A minibinder against a Bacillaceae propanoyl-CoA C-acyltransferase

The binder covered a patch near the C-terminus of the target, a propanoyl-CoA C-acyltransferase sequence from Bacillaceae. There a short helix presented phenylalanine, methionine and threonine side chains beside a loop and strand bearing lysines. Nothing was measured at the bench: all structures and effects on binding were computed.

Target sequence: MAEQSVHNMWQTIEEKLKNNPAPHQNMQGVYEVQLKDETDGVYQLEFDHGEITVYTTKEKEPLCILKMKTAHFNAFLKGELNSTTAFMTGKLKIDGQIGQALKLDQLLKQYDFSDI

Starting binder, 93 residues: DPTNEERIANALEIIEKFGDKYGKKLGKQYVKDFKKLDPKSDKELVDFKIKHFKKVAKMGDPKVQRFFARLAAGSPDEPDQLVDQFLEVLLNL

Structure prediction before any mutation:
């Protein structure tokens, strides 16, 4: 997947989360996603009580780091790949507390990402 | 994604490096049953790992549970912290 396509994916994520802040009103902290098949594929989602910022570089210390290939992350966003299945099959690696990764998963499933 | 041949090789290495006498017996049975799985079925792989872990969990031995969590995680070089995460997931399923 081209670097421009991945950046468009993250832009869409940021837009959807900004347009509907209610599901993340109670969230605070930084979640990091590392796309294993991308050079310098580090992205961060910062939540602050209804505010969301996406960074395309490592800017802050994350609560947890989710590591997966871009295709698996795309499937995960679209609801085509269950996070438990991804973890159990090795498609998802988590550095940090797994409870935080599950929290992010539950949040993202409240949005429609079928267009990415 | 590792091939089934790579997964089997990794499991055998884990058994050799971390298996005591009892762990080697459980590990050999795990590998034998793994070879029967459809290599393209995520569902079969997940169900297989859960089924084998539930048998081990009934024994109540933390060392055996941890060895099996490492075997199910599938990497001989997995840091202990990540093995413990895998164990936590298995215990809550």
């Amino acid at each position: 997947m081209a670097e421009q396509s991945v950046h468009n994916m993250w832009q869409t994520i940021e837009e959807k989360l900004k347009n509907n802040p209610a599901p993340h009103q109670n969230m605070q902290g930084v979640y990091e996603v590392q796309l294993k098949d991308e050079t310098d594929g580090v992205y961060q989602l910062e939540f602050d009580h209804g505010e969301i910022t996406v960074y395309t570089t490592k800017e802050k210390e994350p609560l947890c780091i989710l590591k997966m290939k871009t295709a698996h992350f795309n499937a995960f966003l679209k609801g085509e790949l269950n996070s438990t299945t991804a973890f159990m099959t090795g498609k998802l690696k988590i550095d940090g507390q797994i409870g935080q990764a599950l929290k992010l998963d539950q949040l993202l499933k409240q949005y429609d990402f079928s267009d990415i | 994604d590792p091939t089934n041949e790579e997964r089997i090789a990794n499991a055998l290495e884990i058994i050799e490096k971390f298996g005591d006498k009892y762990g080697k017996k459980l590990g050999k049975q795990y590998v034998k049953d793994f070879k029967k799985l459809d290599p393209k079925s995520d569902k079969e792989l997940v169900d297989f790992k859960i089924k084998h872990f539930k048998k081990v969990a009934k024994m109540g031995d933390p060392k055996v549970q941890r060895f099996f969590a490492r075997l199910a995680a599938g990497s001989p070089d997995e840091p202990d912290q990540l093995v413990d995460q895998f164990l936590e997931v298995l215990l809550n399923l």

Residues below belong to the binder unless assigned to the target. In helix 3, Asp42, Leu45 and Val46 together covered target Thr85 and Thr89, Asp42 formed a salt bridge with target Lys91, and Lys49 lay against target Met88, hydrogen bonding to its backbone. In helix 5, Phe86, Val89 and Leu90 gathered around target Phe87 and Met88, while Gln85 bonded to the backbone of target Gly96. Each mutant was made from and compared with the template, the best design so far, and only an improvement was carried forward.

The combination p.Asp1Tyr + p.Arg7Asn + p.Val46Asp made predicted binding weaker. No reliable pose emerged. Asp1 and Arg7 had only grazed the target, whereas Val46 had rested on target Thr85. Burying a carboxylate there may have been costly, though the substitutions could not be separated.

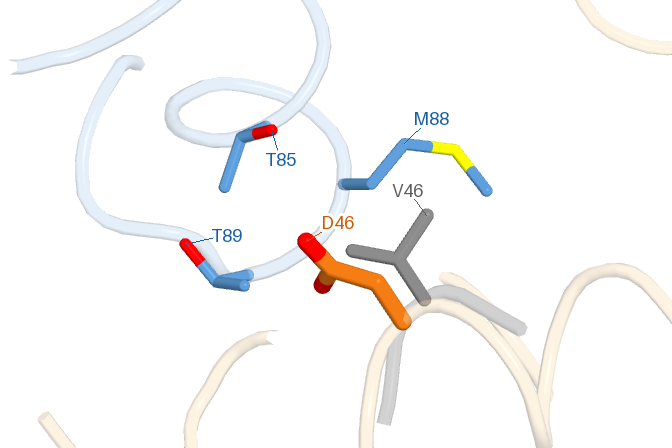
The p.Val46Asp site near target Thr85, Met88 and Thr89, with the old side chain gray, the new one orange and target residues blue. Dashes in these pictures mark polar contacts in a single prediction; the discussion ignores those that don't recur across predictions.

The bottom line on p.Arg7Leu + p.Lys49Leu was much poorer predicted binding. The binder could not be placed with confidence. Arg7 had merely brushed target Thr89, but Lys49 had donated a hydrogen bond to the backbone of target Met88. A leucine side chain cannot do that, making this the likelier loss.

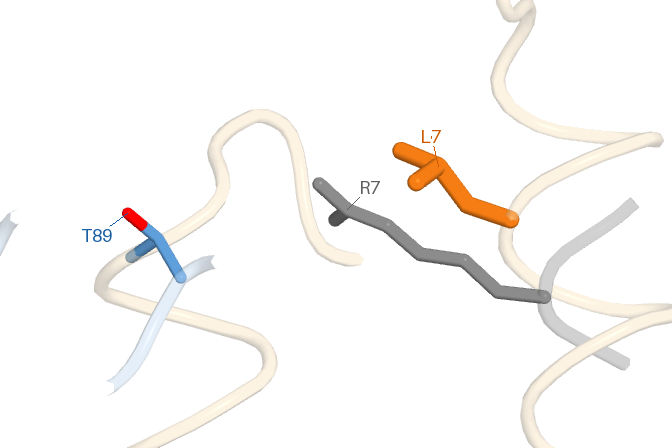
The p.Arg7Leu site beside target Thr89.

With p.Pro2Leu + p.Ser75Arg applied, modelled binding was enhanced, and this mutant became the template. Neither loop position held a steady target contact before or after. Leu93 moved from target Met88 to target Thr84, Leu45 left target Thr89, and Glu78 lost its salt bridge to target Lys93. These contacts did not explain the gain.

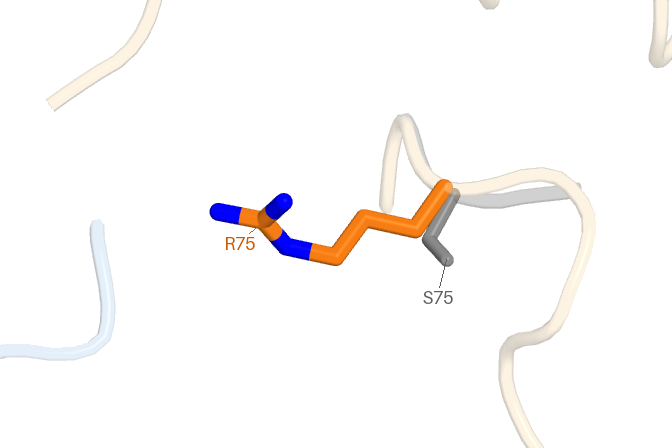
The p.Ser75Arg site, with no target residue close enough to draw.

The pair p.Ala9Glu + p.Gln85Tyr made predicted binding much stronger and was carried forward. Position 9 stayed off the interface. Gln85 had by then been touching target Ile98 and bonding to the backbone of target Ile94; tyrosine instead spanned target Ile98 and Leu102, a hydrophobic surface suited to a ring. The binder also shifted, bringing Ala73 onto target Phe87, Leu45 back onto target Thr89, and Arg7 into a hydrogen bond with that threonine's backbone. Val89, Leu90 and Leu93 lost contacts. The benefit may have come from this whole rearrangement.

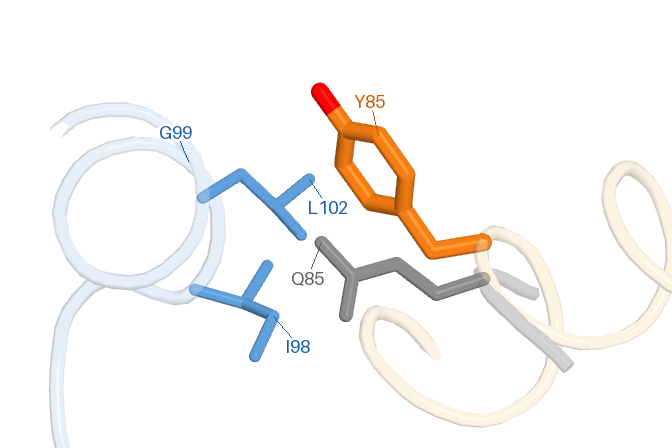
The p.Gln85Tyr site with target Ile98, Gly99 and Leu102.

For p.Asp1Gln + p.Tyr85Trp, the computed verdict was much poorer binding. The pose became uncertain. Asp1 had been peripheral, so one possibility was that the larger indole did not fit where Tyr85 had met target Ile98 and Leu102.

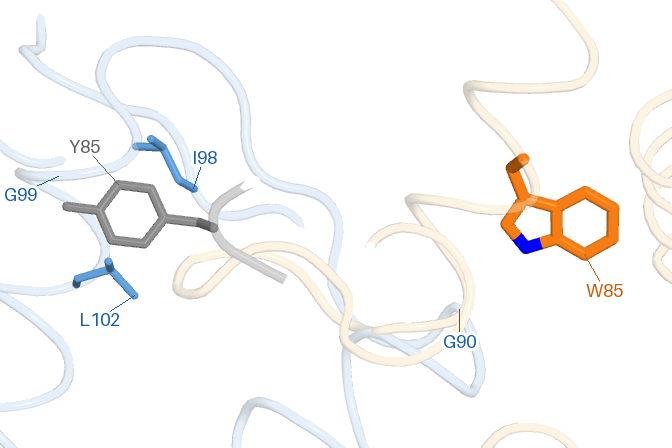
The p.Tyr85Trp site with target Gly90, Ile98, Gly99 and Leu102.

With p.His52Glu + p.Tyr85Gln applied, binding was predicted to be reduced. Position 52 made no steady contact. Gln85 gave up target Leu102, lay against target Phe87 and Ile98, and regained its bond to the backbone of target Ile94. The binder shifted, losing the recent contacts of Arg7, Leu45 and Ala73, which suggested a return to a less favorable placement.

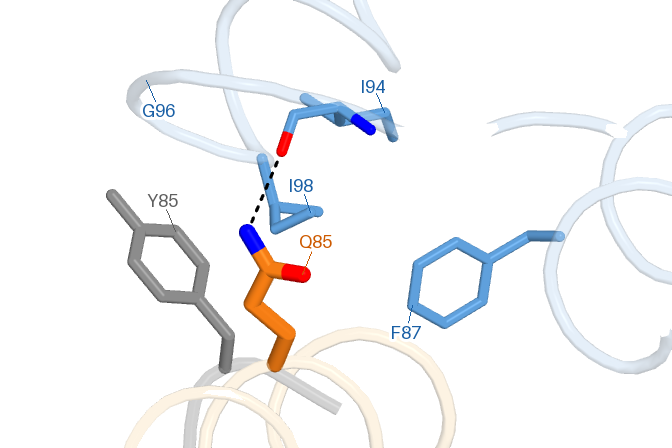
The p.Tyr85Gln site with target Phe87, Ile94, Gly96 and Ile98.

Introducing p.Asp1Ser + p.Arg75Leu made modelled binding much weaker. No dependable pose remained. In the template, Arg75 now lay along target Gly90 and Lys93 and bonded to the backbone of target Gly90 and Leu92, despite the nearby positive charge of target Lys36. Leucine removed that repulsion but also the hydrogen bonds, which probably mattered more.

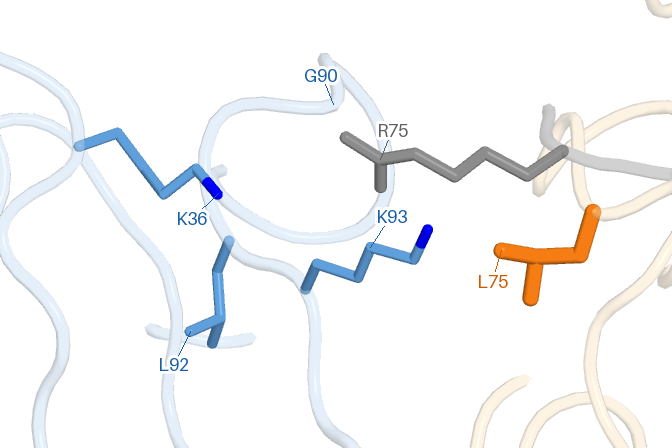
The p.Arg75Leu site with target Lys36, Gly90, Leu92 and Lys93.

The bottom line on p.Glu78Asp + p.Phe86Tyr was far poorer predicted binding. The complex could not be modelled reliably. Glu78 had leaned on target Phe87, and Phe86 on target Phe87 and Met88. Both substitutions looked conservative, but aspartate may have fallen short, and tyrosine may have pushed a hydroxyl into a nonpolar contact.

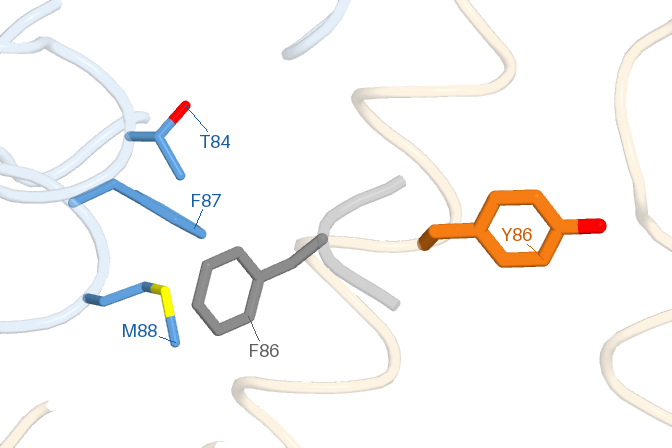
The p.Phe86Tyr site with target Thr84, Phe87 and Met88.

With p.Gln81Asp + p.Leu82Thr applied, computed binding was roughly maintained, and the template stayed. Position 81 lost a marginal contact with target Ile98. Thr82 kept leucine's contact with target Phe87 but not with target Ile98, which Phe86 now reached, perhaps in compensation. Arg75 also let go of target Gly90, and Tyr85 of target Leu102.

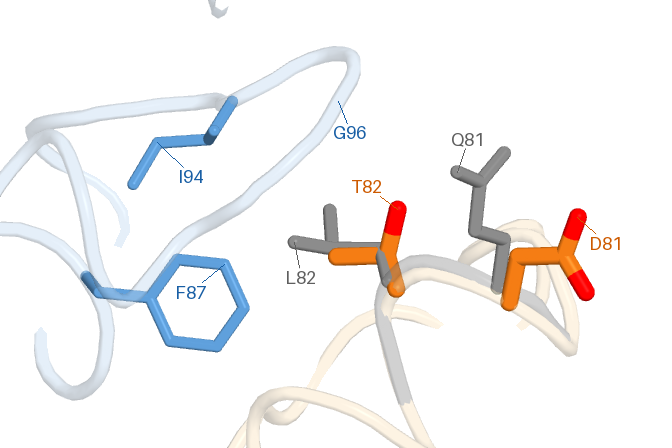
The p.Gln81Asp + p.Leu82Thr sites with target Phe87, Ile94 and Gly96.

The pair p.Arg75Lys + p.Gln81Val made predicted binding much weaker. The binder's placement was unresolved. Gln81 had only skimmed target Ile98, which pointed toward position 75. Lysine kept the charge, but its amine probably could not bridge the backbone of target Gly90 and Leu92 as the broad guanidinium group had.

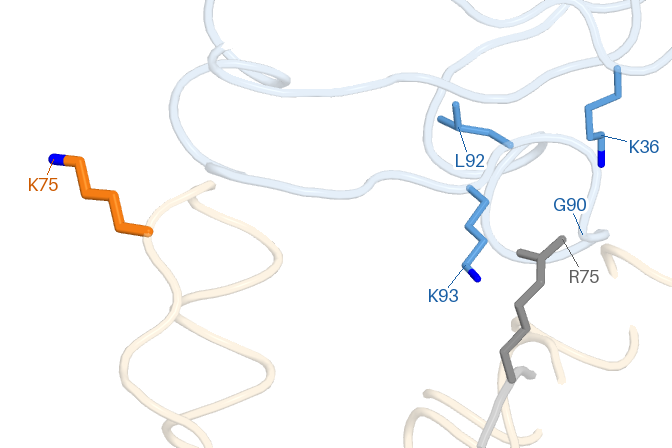
The p.Arg75Lys site with target Lys36, Gly90, Leu92 and Lys93.

For p.Lys49Met + p.Asp77Glu, the prediction was much poorer binding. No trustworthy pose was found. Methionine resembles lysine in shape but cannot donate the bond to the backbone of target Met88. Lengthening Asp77 may also have disturbed its salt bridge with target Lys93.

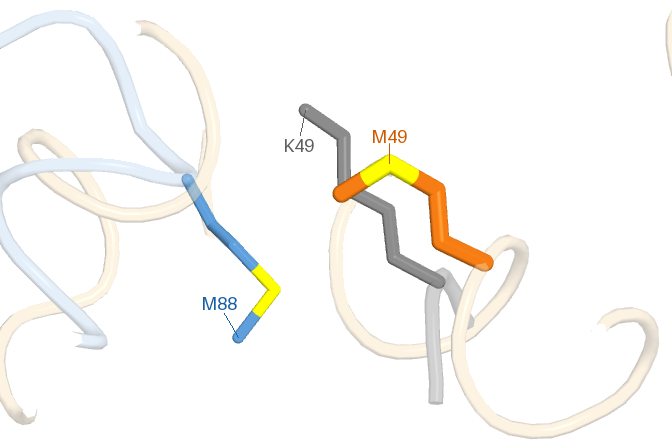
The p.Lys49Met site beside target Met88.

With p.Phe18Tyr + p.Asp38Asn + p.Tyr85Gln applied, predicted binding was greatly enhanced, giving a new template. Positions 18 and 38 had no steady target contact before or after. This time Gln85 settled against target Gln97 and Ile98, bonding to the latter's backbone. Arg75 exchanged its backbone bond to target Gly90 for one to target Phe87, and Leu82 reached target Ile94. Since p.Tyr85Gln had also appeared in a weaker mutant, its companions evidently mattered, though direct contacts did not show how.

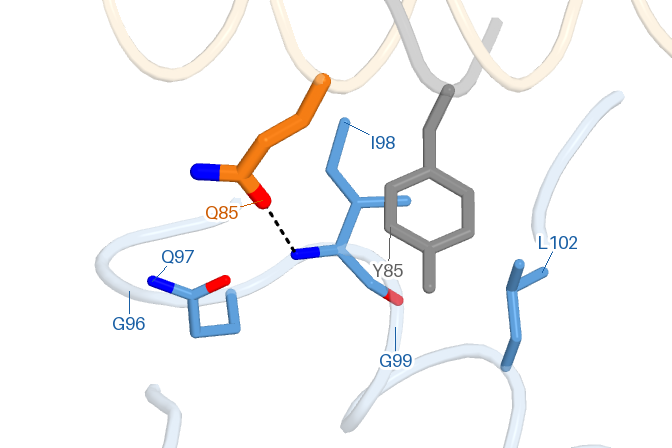
The p.Tyr85Gln site with target Gly96, Gln97, Ile98, Gly99 and Leu102.

Introducing p.Val46Tyr + p.Leu82Val made modelled binding weaker. Tyr46 kept target Thr85 and Met88 and added target Thr84. The shorter Val82 no longer reached target Ile94, and Gln85 came off target Gln97. New contacts elsewhere apparently did not offset these losses, or the tyrosine was too bulky.

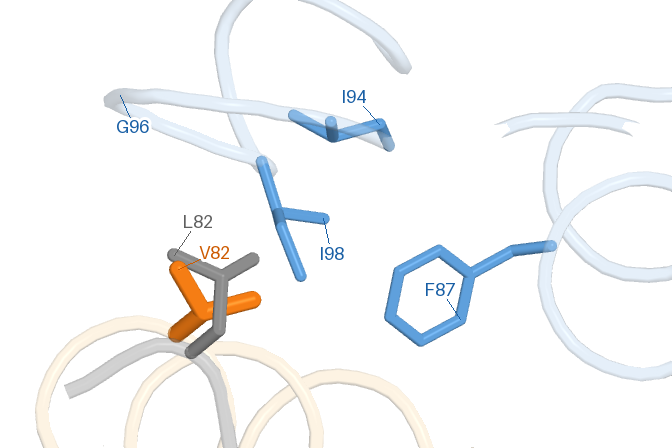
The p.Leu82Val site with target Phe87, Ile94, Gly96 and Ile98.

The bottom line on p.Arg7Thr + p.Gln85Tyr + p.Phe86Trp was much poorer predicted binding. Thr7 lost the backbone bond to target Thr89, and Tyr85 lost that to target Ile98 while regaining target Leu102. Trp86 stayed on target Phe87 but traded target Met88 and Ile98 for target Thr84. Asp1 and Arg75 also lost hydrogen bonds, so the damage may have been spread across the interface.

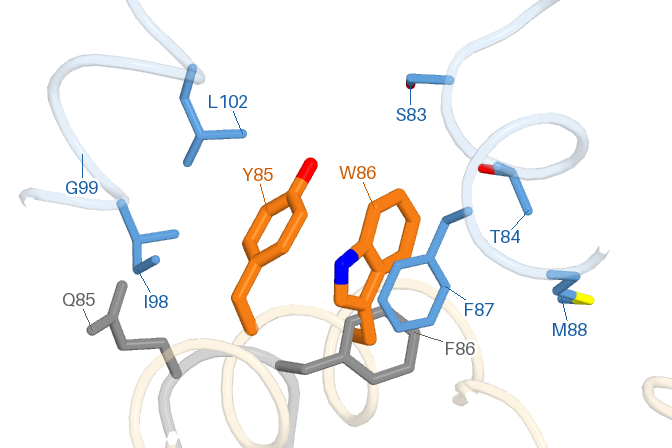
The p.Gln85Tyr + p.Phe86Trp sites with target Thr84, Phe87, Met88, Ile98 and Leu102.

With p.Asp42Tyr + p.Leu82Ser applied, computed binding was sharply reduced. Tyr42 touched target Thr89 and Lys91 but had no charge for the salt bridge. Ser82 scarcely reached target Phe87, where leucine had covered target Phe87, Ile94 and Ile98. Losing either the charge pair or the hydrophobic cover could have been responsible.

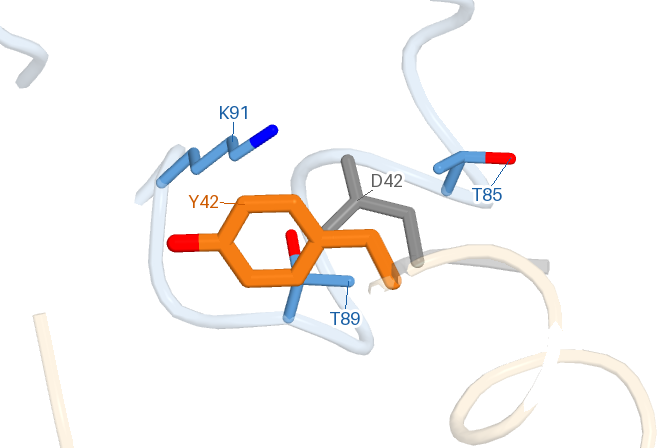
The p.Asp42Tyr site with target Thr85, Thr89 and Lys91.

The combination p.Ala72Met + p.Ala73Glu + p.Leu82Ala made predicted binding much weaker. Neither Met72 nor Ala82 held a steady contact, and Glu73 only grazed target Lys93, whereas Ala73 had sat on target Phe87. The binder shifted, and Arg75 lost its bond to that phenylalanine. A new salt bridge from Glu78 to target Lys93 seemed a poor exchange for the nonpolar packing.

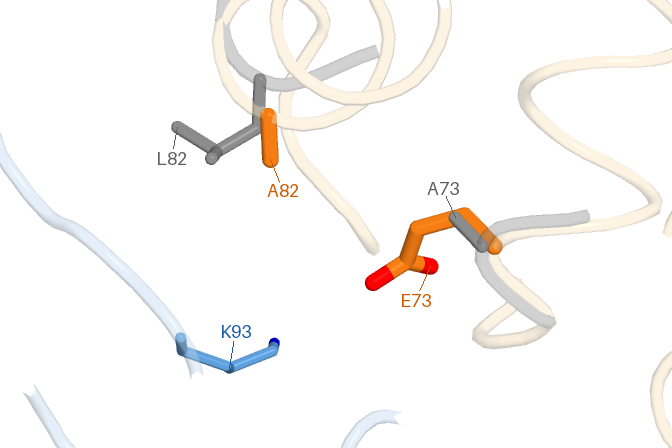
The p.Ala73Glu + p.Leu82Ala sites with target Lys93.

For p.Asp1Leu + p.Gln85Ala, the modelled result was far poorer binding. Leu1 lost the hydrogen bond that Asp1 made to target His72 in this template. Ala85 still touched target Ile98 but neither bonded to its backbone nor reached target Gln97. Little else changed, suggesting that one or both polar side chains mattered.

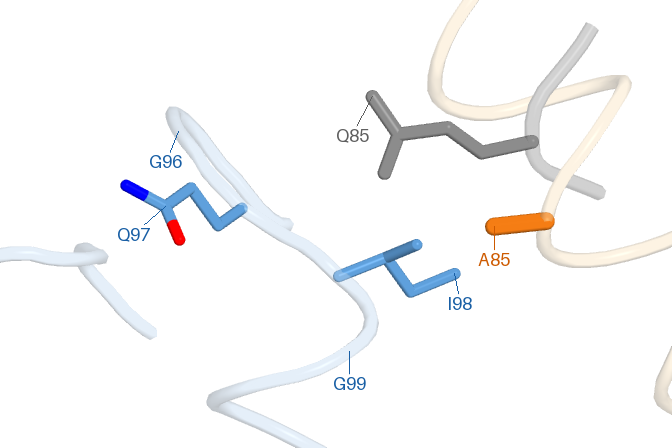
The p.Gln85Ala site with target Gly96, Gln97, Ile98 and Gly99.

With p.Arg7Tyr + p.Lys49Met + p.Ala72Met applied, binding was predicted to be greatly reduced. Met49 still lay against target Met88 but without the backbone bond, Tyr7 lost the bond to target Thr89, and Met72 made no steady contact. The binder shifted, lifting Leu45 off target Thr89 and Ala73 off target Phe87. The missing hydrogen bonds may have held it in register.

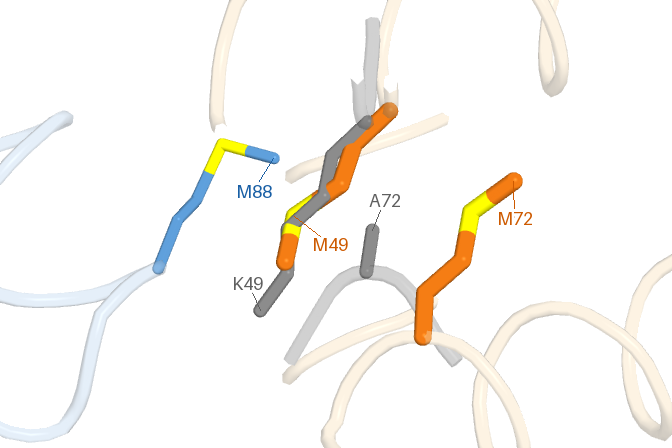
The p.Lys49Met + p.Ala72Met sites beside target Met88.

The best design overall carried p.Pro2Leu + p.Ala9Glu + p.Phe18Tyr + p.Asp38Asn + p.Ser75Arg, with the original Gln85 restored. Its predicted binding was far better than at the start, and its interface was modelled with confidence.

Final binder: DLTNEERIENALEIIEKYGDKYGKKLGKQYVKDFKKLNPKSDKELVDFKIKHFKKVAKMGDPKVQRFFARLAAGRPDEPDQLVDQFLEVLLNL

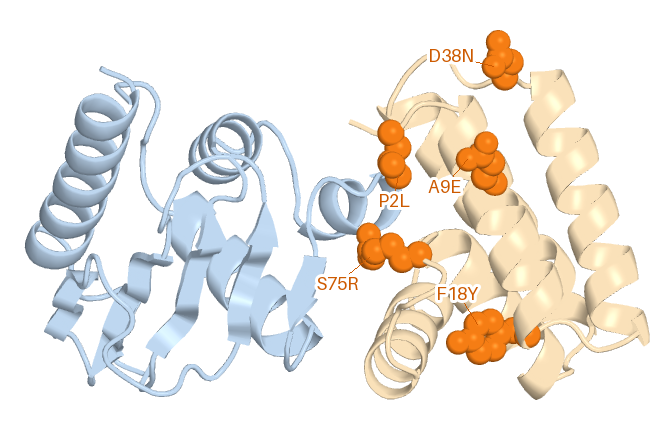
The final complex, with the target pale blue, the binder pale orange and side chains that differ from the start as orange spheres.

Every mutant combined substitutions, so preferences at single positions remained inferences. The predictions favored close nonpolar cover of target Phe87, Met88, Ile94 and Ile98, supplied by Phe86, Leu82 and a small Ala73, with Val46 and Leu45 extending it over target Thr85 and Thr89. Around this core they favored long hydrogen bond donors reaching the target's backbone: Lys49 to target Met88, Arg75 to target Phe87, Arg7 to target Thr89 and Gln85 to target Ile98. Position 85 depended on context, with tyrosine serving in an earlier template. At the rim, Asp42 suited target Lys91 and Asp1 suited target His72.

The predictions disfavored mutants that removed the donor at position 49, replaced Arg75 even with lysine, enlarged Phe86, put tryptophan or alanine at 85, neutralized Asp42, or placed an acid at 46 or 73. Shrinking Leu82 usually accompanied weaker predicted binding, although threonine was tolerated in one template.